Researcher: The site on PduA, a bacterial microcompartment shell protein, is mostly sheet, with hydrophobic side chains lying among charged ones. How does a binder cover the greasy part without leaving polar groups stranded?

The target is: MQQEALGMVETKGLTAAIEAADAMVKSANVMLVGYEKIGSGLVTVIVRGDVGAVKAATDAGAAAARNVGEVKAVHVIPRPHTDVEKILPKGISQ

The starting 65-residue minibinder is: SKEEKAEMERIVEEELPAAKKAMKGWSKKEAREYLKYLAKEARENGMSPGGFRVMLRAYIAMLAQ

Structure prediction before any mutation:
């Protein structure tokens, strides 16, 4: 569980979010964490699973959502590993 | 936008205590920089500040498991 990634599709409107969520869970071995209406007509759908599955799910979810509405963002956060310290001292500050 | 960047940075500070607790072995400074990195990535991908807050909370909950 602690080695899982998160994937997100943010849509304009609930209809597109439902389509995204449906496609995400059908297209890859991911678990729906939830969805949330965040205001201004925006809805965010989040899944978790291994990074490969999450990437596949967010791609499929975004594609499905675009068929019925507008996708605002697609993002994947991999589980941090020992290499995070290499990112923090230099890459983030720069 | 500039307002969205500032809002995401405010969200980072709001969630930082929970993030630090979940990110055992990290200093407060290290946790803050990582959350700022996540905010930068989210902004570059077009994520709204509200979407970032939801995703960050889910991420911290996952780390806390």
């Amino acid at each position: 569980m602690q080695q899982e990634a998160l994937g997100m599709v943010e849509t304009k409107g609930l209809t597109a979010a439902i389509e995204a969520a449906d496609a995400m869970v059908k297209s890859a071995n991911v678990m729906l964490v939830g969805y949330e209406k965040i205001g201004s007509g925006l809805v965010t759908v989040i899944v978790r699973g291994d990074v490969g599955a999450v990437k596949a799910a967010t791609d499929a979810g975004a594609a499905a959502a675009r068929n019925v509405g507008e996708v605002k963002a697609v993002h994947v956060i991999p589980r941090p590993h020992t290499d995070v310290e290499k990112i923090l001292p230099k890459g983030i500050s720069q | 936008s500039k307002e969205e960047k500032a809002e995401m940075e405010r969200i980072v500070e709001e969630e930082l205590p929970a993030a630090k607790k979940a990110m055992k072995g990290w200093s407060k400074k290290e946790a803050r920089e990582y959350l700022k990195y996540l905010a930068k990535e989210a902004r570059e991908n077009g994520m709204s500040p509200g979407g970032f807050r939801v995703m960050l909370r889910a991420y911290i909950a996952m780390l806390a498991q």

Modeller: Its second and third helices cover target L6, M8, I46, I77 and P80, while the loop between them hydrogen-bonds to target E10 and K72. All structures and shifts in binding here come from computation, not measurement. Each round alters the template, meaning the best design so far.

Researcher: What comes of E30→W + L63→W?

Modeller: Binder E30, in helix 2, has no steady partner, and L63, in helix 3, rests against target R79 and P80. The pair is predicted to weaken binding. No reliable pose emerges, so neither tryptophan can be singled out.

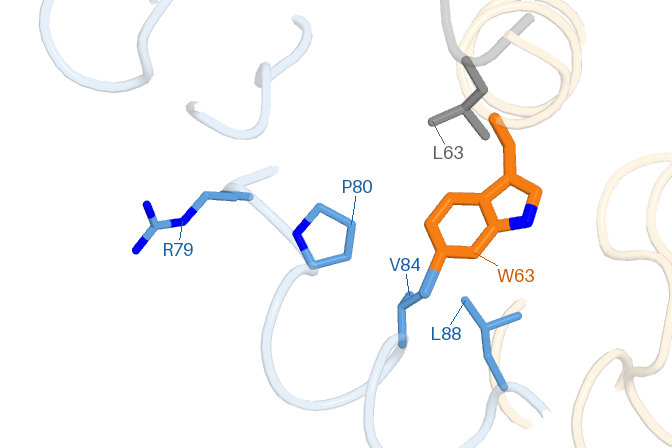
L63→W is shown with target R79, P80, V84 and L88, the old side chain in gray, the new in orange and the target residues in blue. Dashes in these pictures mark polar contacts in a single prediction; the text follows the consensus of the predictions, so the two can differ.

Researcher: And S48→N, in the loop?

Modeller: S48 hydrogen-bonds to target E10 through both backbone and side chain. The change brings a predicted loss. The binder's placement becomes uncertain; perhaps the longer amide cannot reproduce serine's compact grip on the carboxylate.

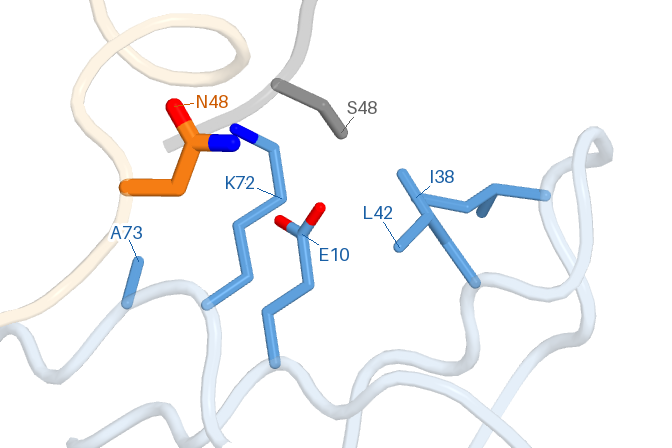
S48→N is overlaid on the earlier pose, beside target E10, I38, L42, K72 and A73.

Researcher: What about L63→E?

Modeller: This replaces the leucine against target R79 and P80, and is predicted to be harmless, with no gain. E63 forms a salt bridge with R79 but leaves P80, and binder Y59 loses target L6. The charge pair may offset the lost packing. The starting design remains the template.

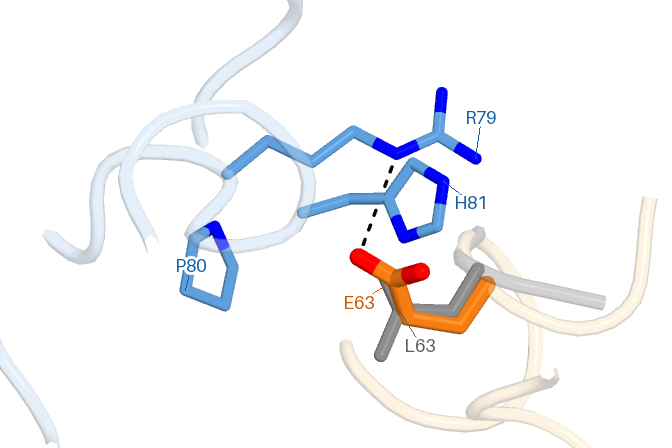
L63→E appears with target R79, P80 and H81.

Researcher: How does Y37→M fare?

Modeller: Y37, in helix 2, makes no lasting contact with the target. The change is predicted to stabilize the complex and joins the template. Methionine finds no partner either, and binder M55 loses target M8, so the contacts do not explain the gain.

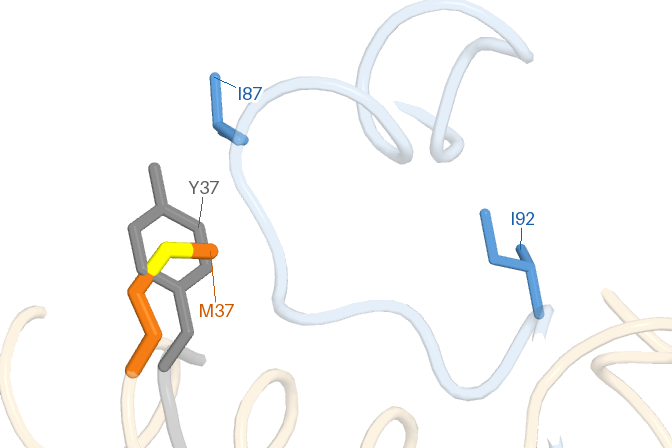
Y37→M is shown with target I87 and I92.

Researcher: What does G51→Y do?

Modeller: G51, in helix 3, just grazes target M8, E10, I38 and T44. The predicted loss is large. No dependable pose remains, probably because an aromatic ring cannot fit where the helix approaches the sheet so closely.

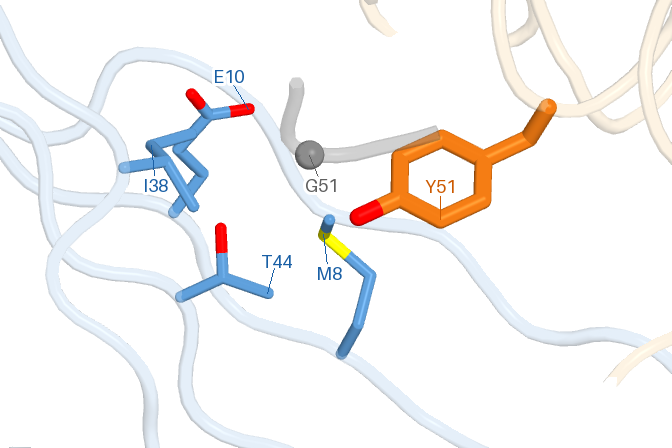
G51→Y is overlaid on the earlier pose, among target M8, E10, I38 and T44.

Researcher: And M62→I, further along that helix?

Modeller: M62 lies against target E4, L6, R48 and R79, with a backbone hydrogen bond to R79. The modelled interface deteriorates. Isoleucine keeps only L6 and R48, and binder A58 loses target I46, although binder M55 gains target L6, G7 and M8. A shorter, branched side chain seems to lack the necessary reach.

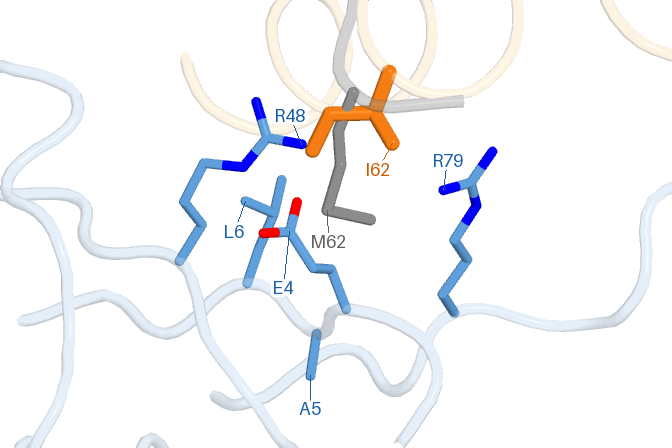
M62→I appears with target E4, A5, L6, R48 and R79.

Researcher: What happens with G50→V + Y59→V?

Modeller: Both sit in helix 3. G50 brushes target I38, while Y59 spans target L6 and I77 through P80 and hydrogen-bonds to the P78 backbone. Together the changes are predicted to destabilize the complex severely. The pose is unresolved. Losing the ring and hydroxyl could be responsible, as could crowding at position 50.

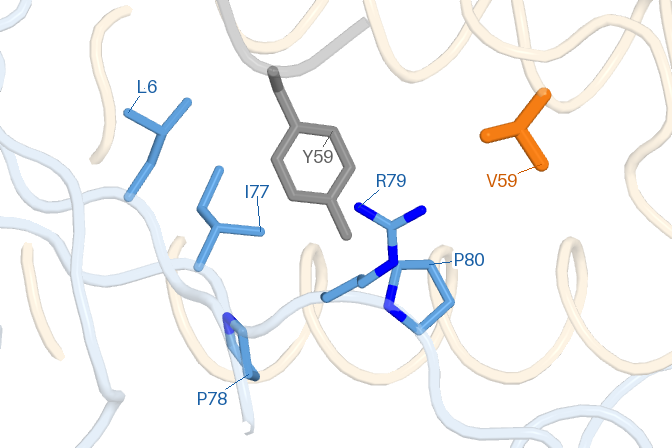
Y59→V is overlaid on the earlier pose, with target L6, I77, P78, R79 and P80.

Researcher: And Y34→I + E41→L, in helix 2?

Modeller: Y34 leans on target P80, and E41 only skims target H75. This round is predicted to be very harmful. The binder has no trustworthy placement. Aromatic rings often pack well on proline, so removing one may contribute, but the two effects cannot be separated here.

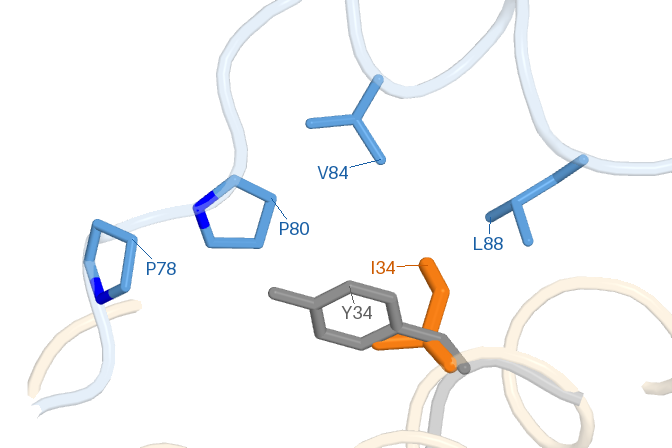
Y34→I is overlaid on the earlier pose, near target P78, P80, V84 and L88.

Researcher: What about L38→F, on the same helix?

Modeller: L38 meets target I77. Phenylalanine is predicted to weaken binding sharply. No clear docking survives, which suggests that hydrophobicity is not enough and the rigid ring is too bulky for leucine's space.

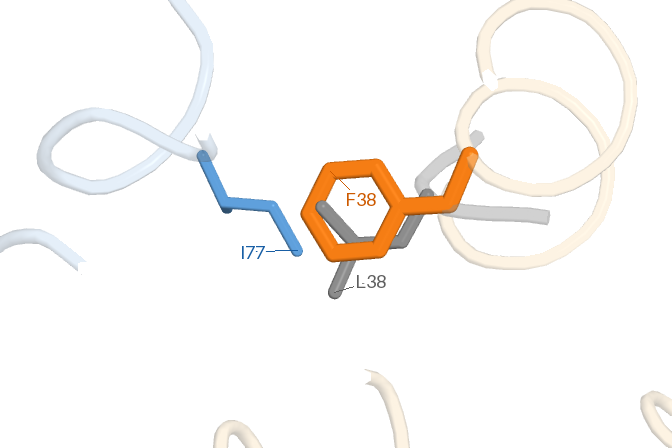
L38→F is shown beside target I77.

Researcher: How about M55→F?

Modeller: In the template, M55 reaches from helix 3 to target H75 and I77. Predicted binding is essentially unchanged, so methionine stays. The ring keeps those partners and adds target L6, G7, M8 and I46. There is evidently room in the model, but touching more residues need not mean fitting better.

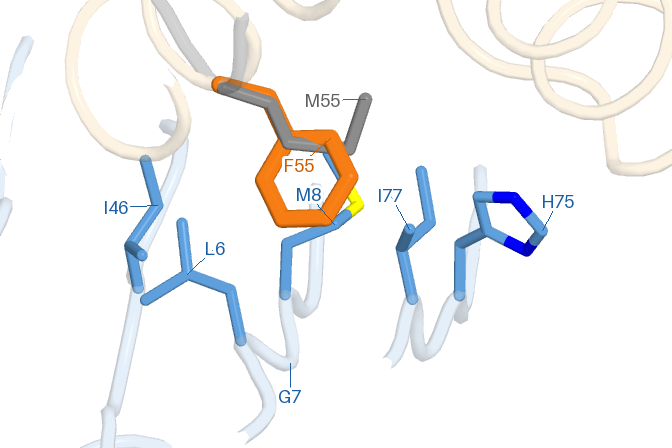
M55→F appears with target L6, G7, M8, I46, H75 and I77.

Researcher: What does Y34→A do?

Modeller: It removes the ring on target P80, and is predicted to destabilize the complex. Alanine holds no steady contact, though binder M55 picks up target I46. As a single change, it supports the inference that the tyrosine's packing matters.

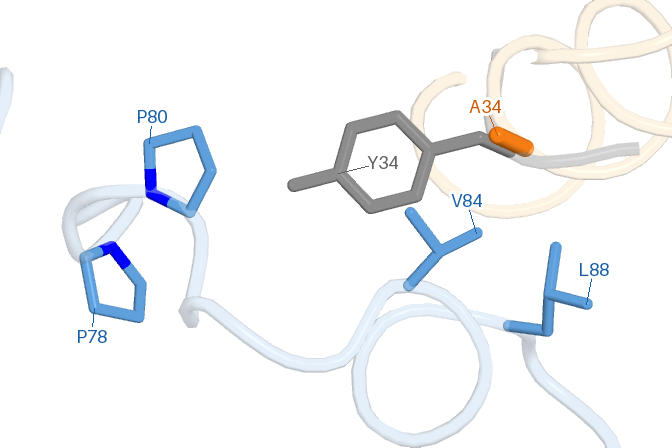
Y34→A is shown with target P78, P80, V84 and L88.

Researcher: And M37→K?

Modeller: M37 has no regular partner on the target. The result is a predicted gain, and lysine enters the template. It has no steady target contact either. Both methionine and lysine favor helices more than tyrosine does, and lysine suits solvent, so the benefit may arise within the binder, though that is conjecture.

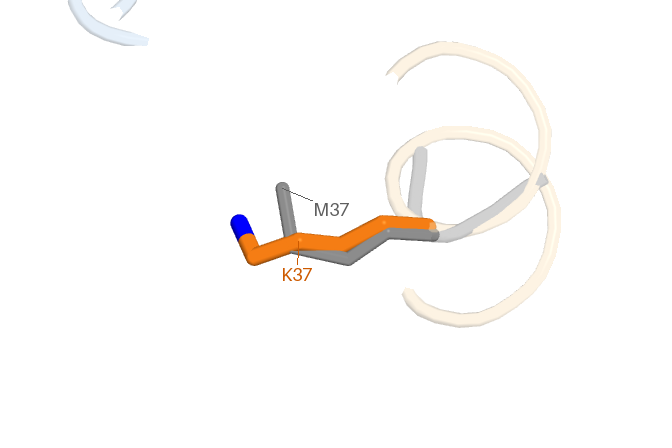
M37→K is shown with no target residue close enough to draw.

Researcher: What comes of G25→Y + G51→V?

Modeller: G25, in a loop, makes a backbone hydrogen bond to target K86, and G51 lightly touches target M8, E10, I38 and T44. The modelled interface deteriorates badly. No convincing pose is found. Valine may crowd the sheet, or the loop may need glycine's flexibility.

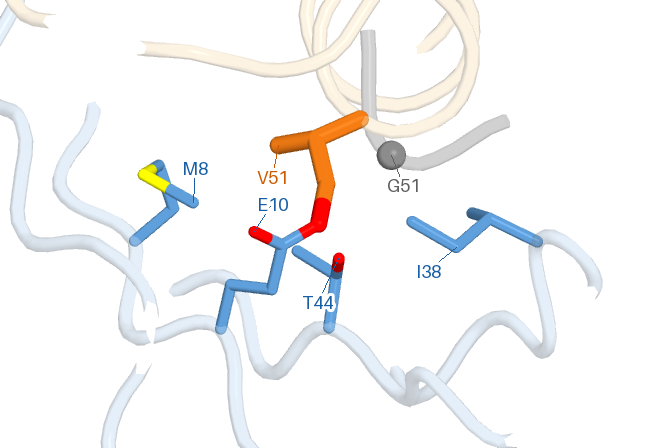
G51→V appears with target M8, E10, I38 and T44.

Researcher: And G51→S + M55→L?

Modeller: G51 has those same faint contacts, and M55 now rests on target M8 and I77. The pair is predicted to strengthen binding, and both enter the template. S51 touches and hydrogen-bonds to target E10, while L55 covers target L6, M8, I46 and I77. Binder V54 gains target T44, and binder M62 loses target A5. Serine seems small enough to fit while satisfying the carboxylate, and leucine plausibly suits the hydrophobic patch, but neither earns the credit alone.

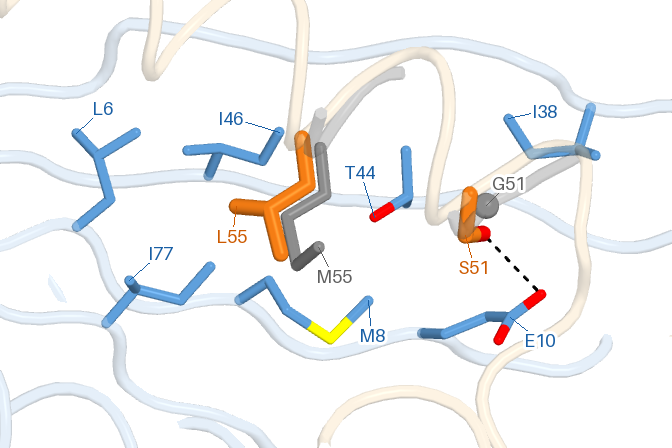
G51→S + M55→L is shown with target L6, M8, E10, I38, T44, I46 and I77.

Researcher: How does A31→V fare?

Modeller: A31, in helix 2, lacks a steady target contact. The change is predicted to be neutral and is not kept. Valine has no partner either. Binder W26 gains target P80 and binder M62 gains target E4, while binder A58 loses target I46, shifts that may cancel.

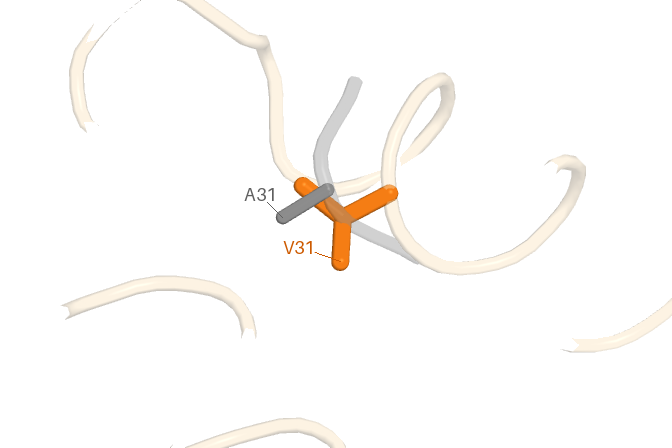
A31→V is shown with no target residue near enough to include.

Researcher: What about K2→P?

Modeller: K2 sits at the start of helix 1 and does not engage the target. Predicted binding holds level, and the template keeps lysine. Proline makes no lasting contact, and is probably tolerated because a helix's first turn does not need its backbone NH.

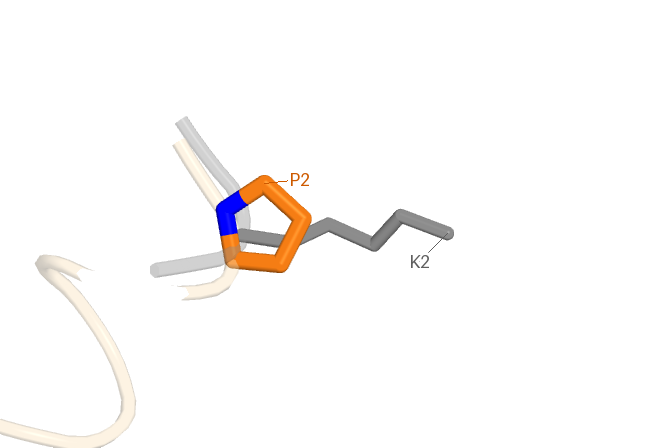
K2→P appears with no target residue in drawing range.

Researcher: And M62→Q?

Modeller: M62 lies against target L6, R48 and R79, with its backbone hydrogen bond to R79. The change brings a large predicted loss. Glutamine instead touches target E4 and hydrogen-bonds to its backbone. Binder L38 loses target I77, and binder Y59 loses both packing and hydrogen bonding with target P78, although binder W26 gains target I87. The amide apparently cannot replace methionine's nonpolar packing, and the disturbance seems to spread.

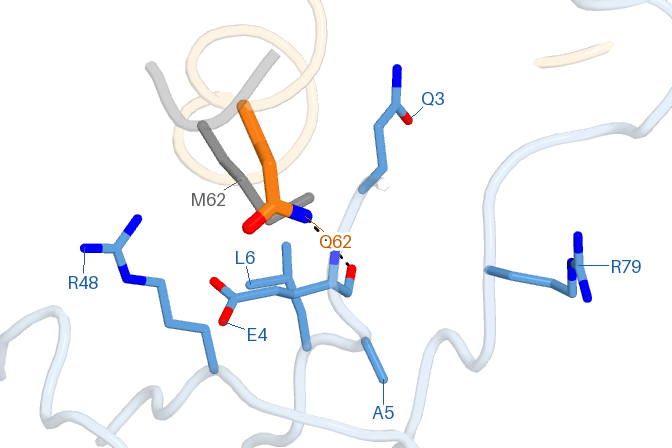
M62→Q is shown with target Q3, E4, A5, L6, R48 and R79.

Researcher: Which design comes out best overall?

Modeller: The one carrying Y37→K + G51→S + M55→L. It is predicted to bind far better than the start, with a confidently modelled interface.

Its sequence is: SKEEKAEMERIVEEELPAAKKAMKGWSKKEAREYLKKLAKEARENGMSPGSFRVLLRAYIAMLAQ

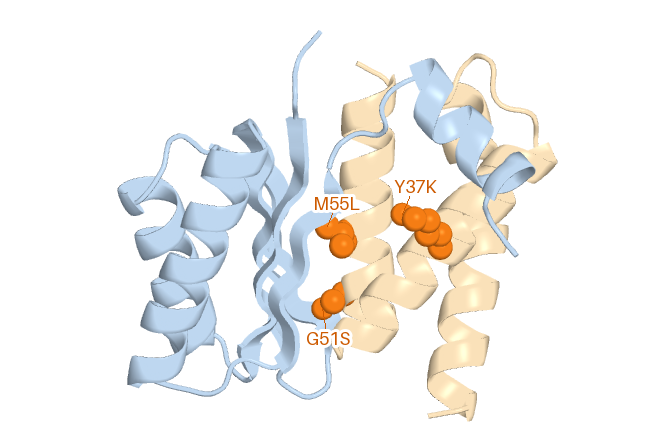
The whole final complex shows the target in pale blue and the binder in pale orange, with side chains that differ from the start as orange spheres.

Researcher: So what does this target want from a binder?

Modeller: The predictions favor a fitted hydrophobic center, with binder L38, M47, V54, L55 and A58 covering target L6, M8, I46 and I77. Beside it, they favor tyrosines at binder 34 and 59 around target P80, though the evidence for 59 comes from its contacts and a paired change. Binder 62 does best with a long, flexible, nonpolar side chain.

Target E10 appears best served by small hydroxyl side chains at binder 48 and 51. Other modelled hydrogen bonds join binder G25, N45, G46 and Q65 to target K86, H75, K72 and R48, respectively. Binder 55 tolerates phenylalanine, 63 tolerates glutamate, and 37 prefers lysine despite having no steady target contact.

The predictions argue against a ring at binder 38, bulk at 51, asparagine at 48, trimming the tyrosines at 34 and 59, and a branched or polar replacement at 62. They favor matching each side chain's size and polarity to its patch over simply adding contacts.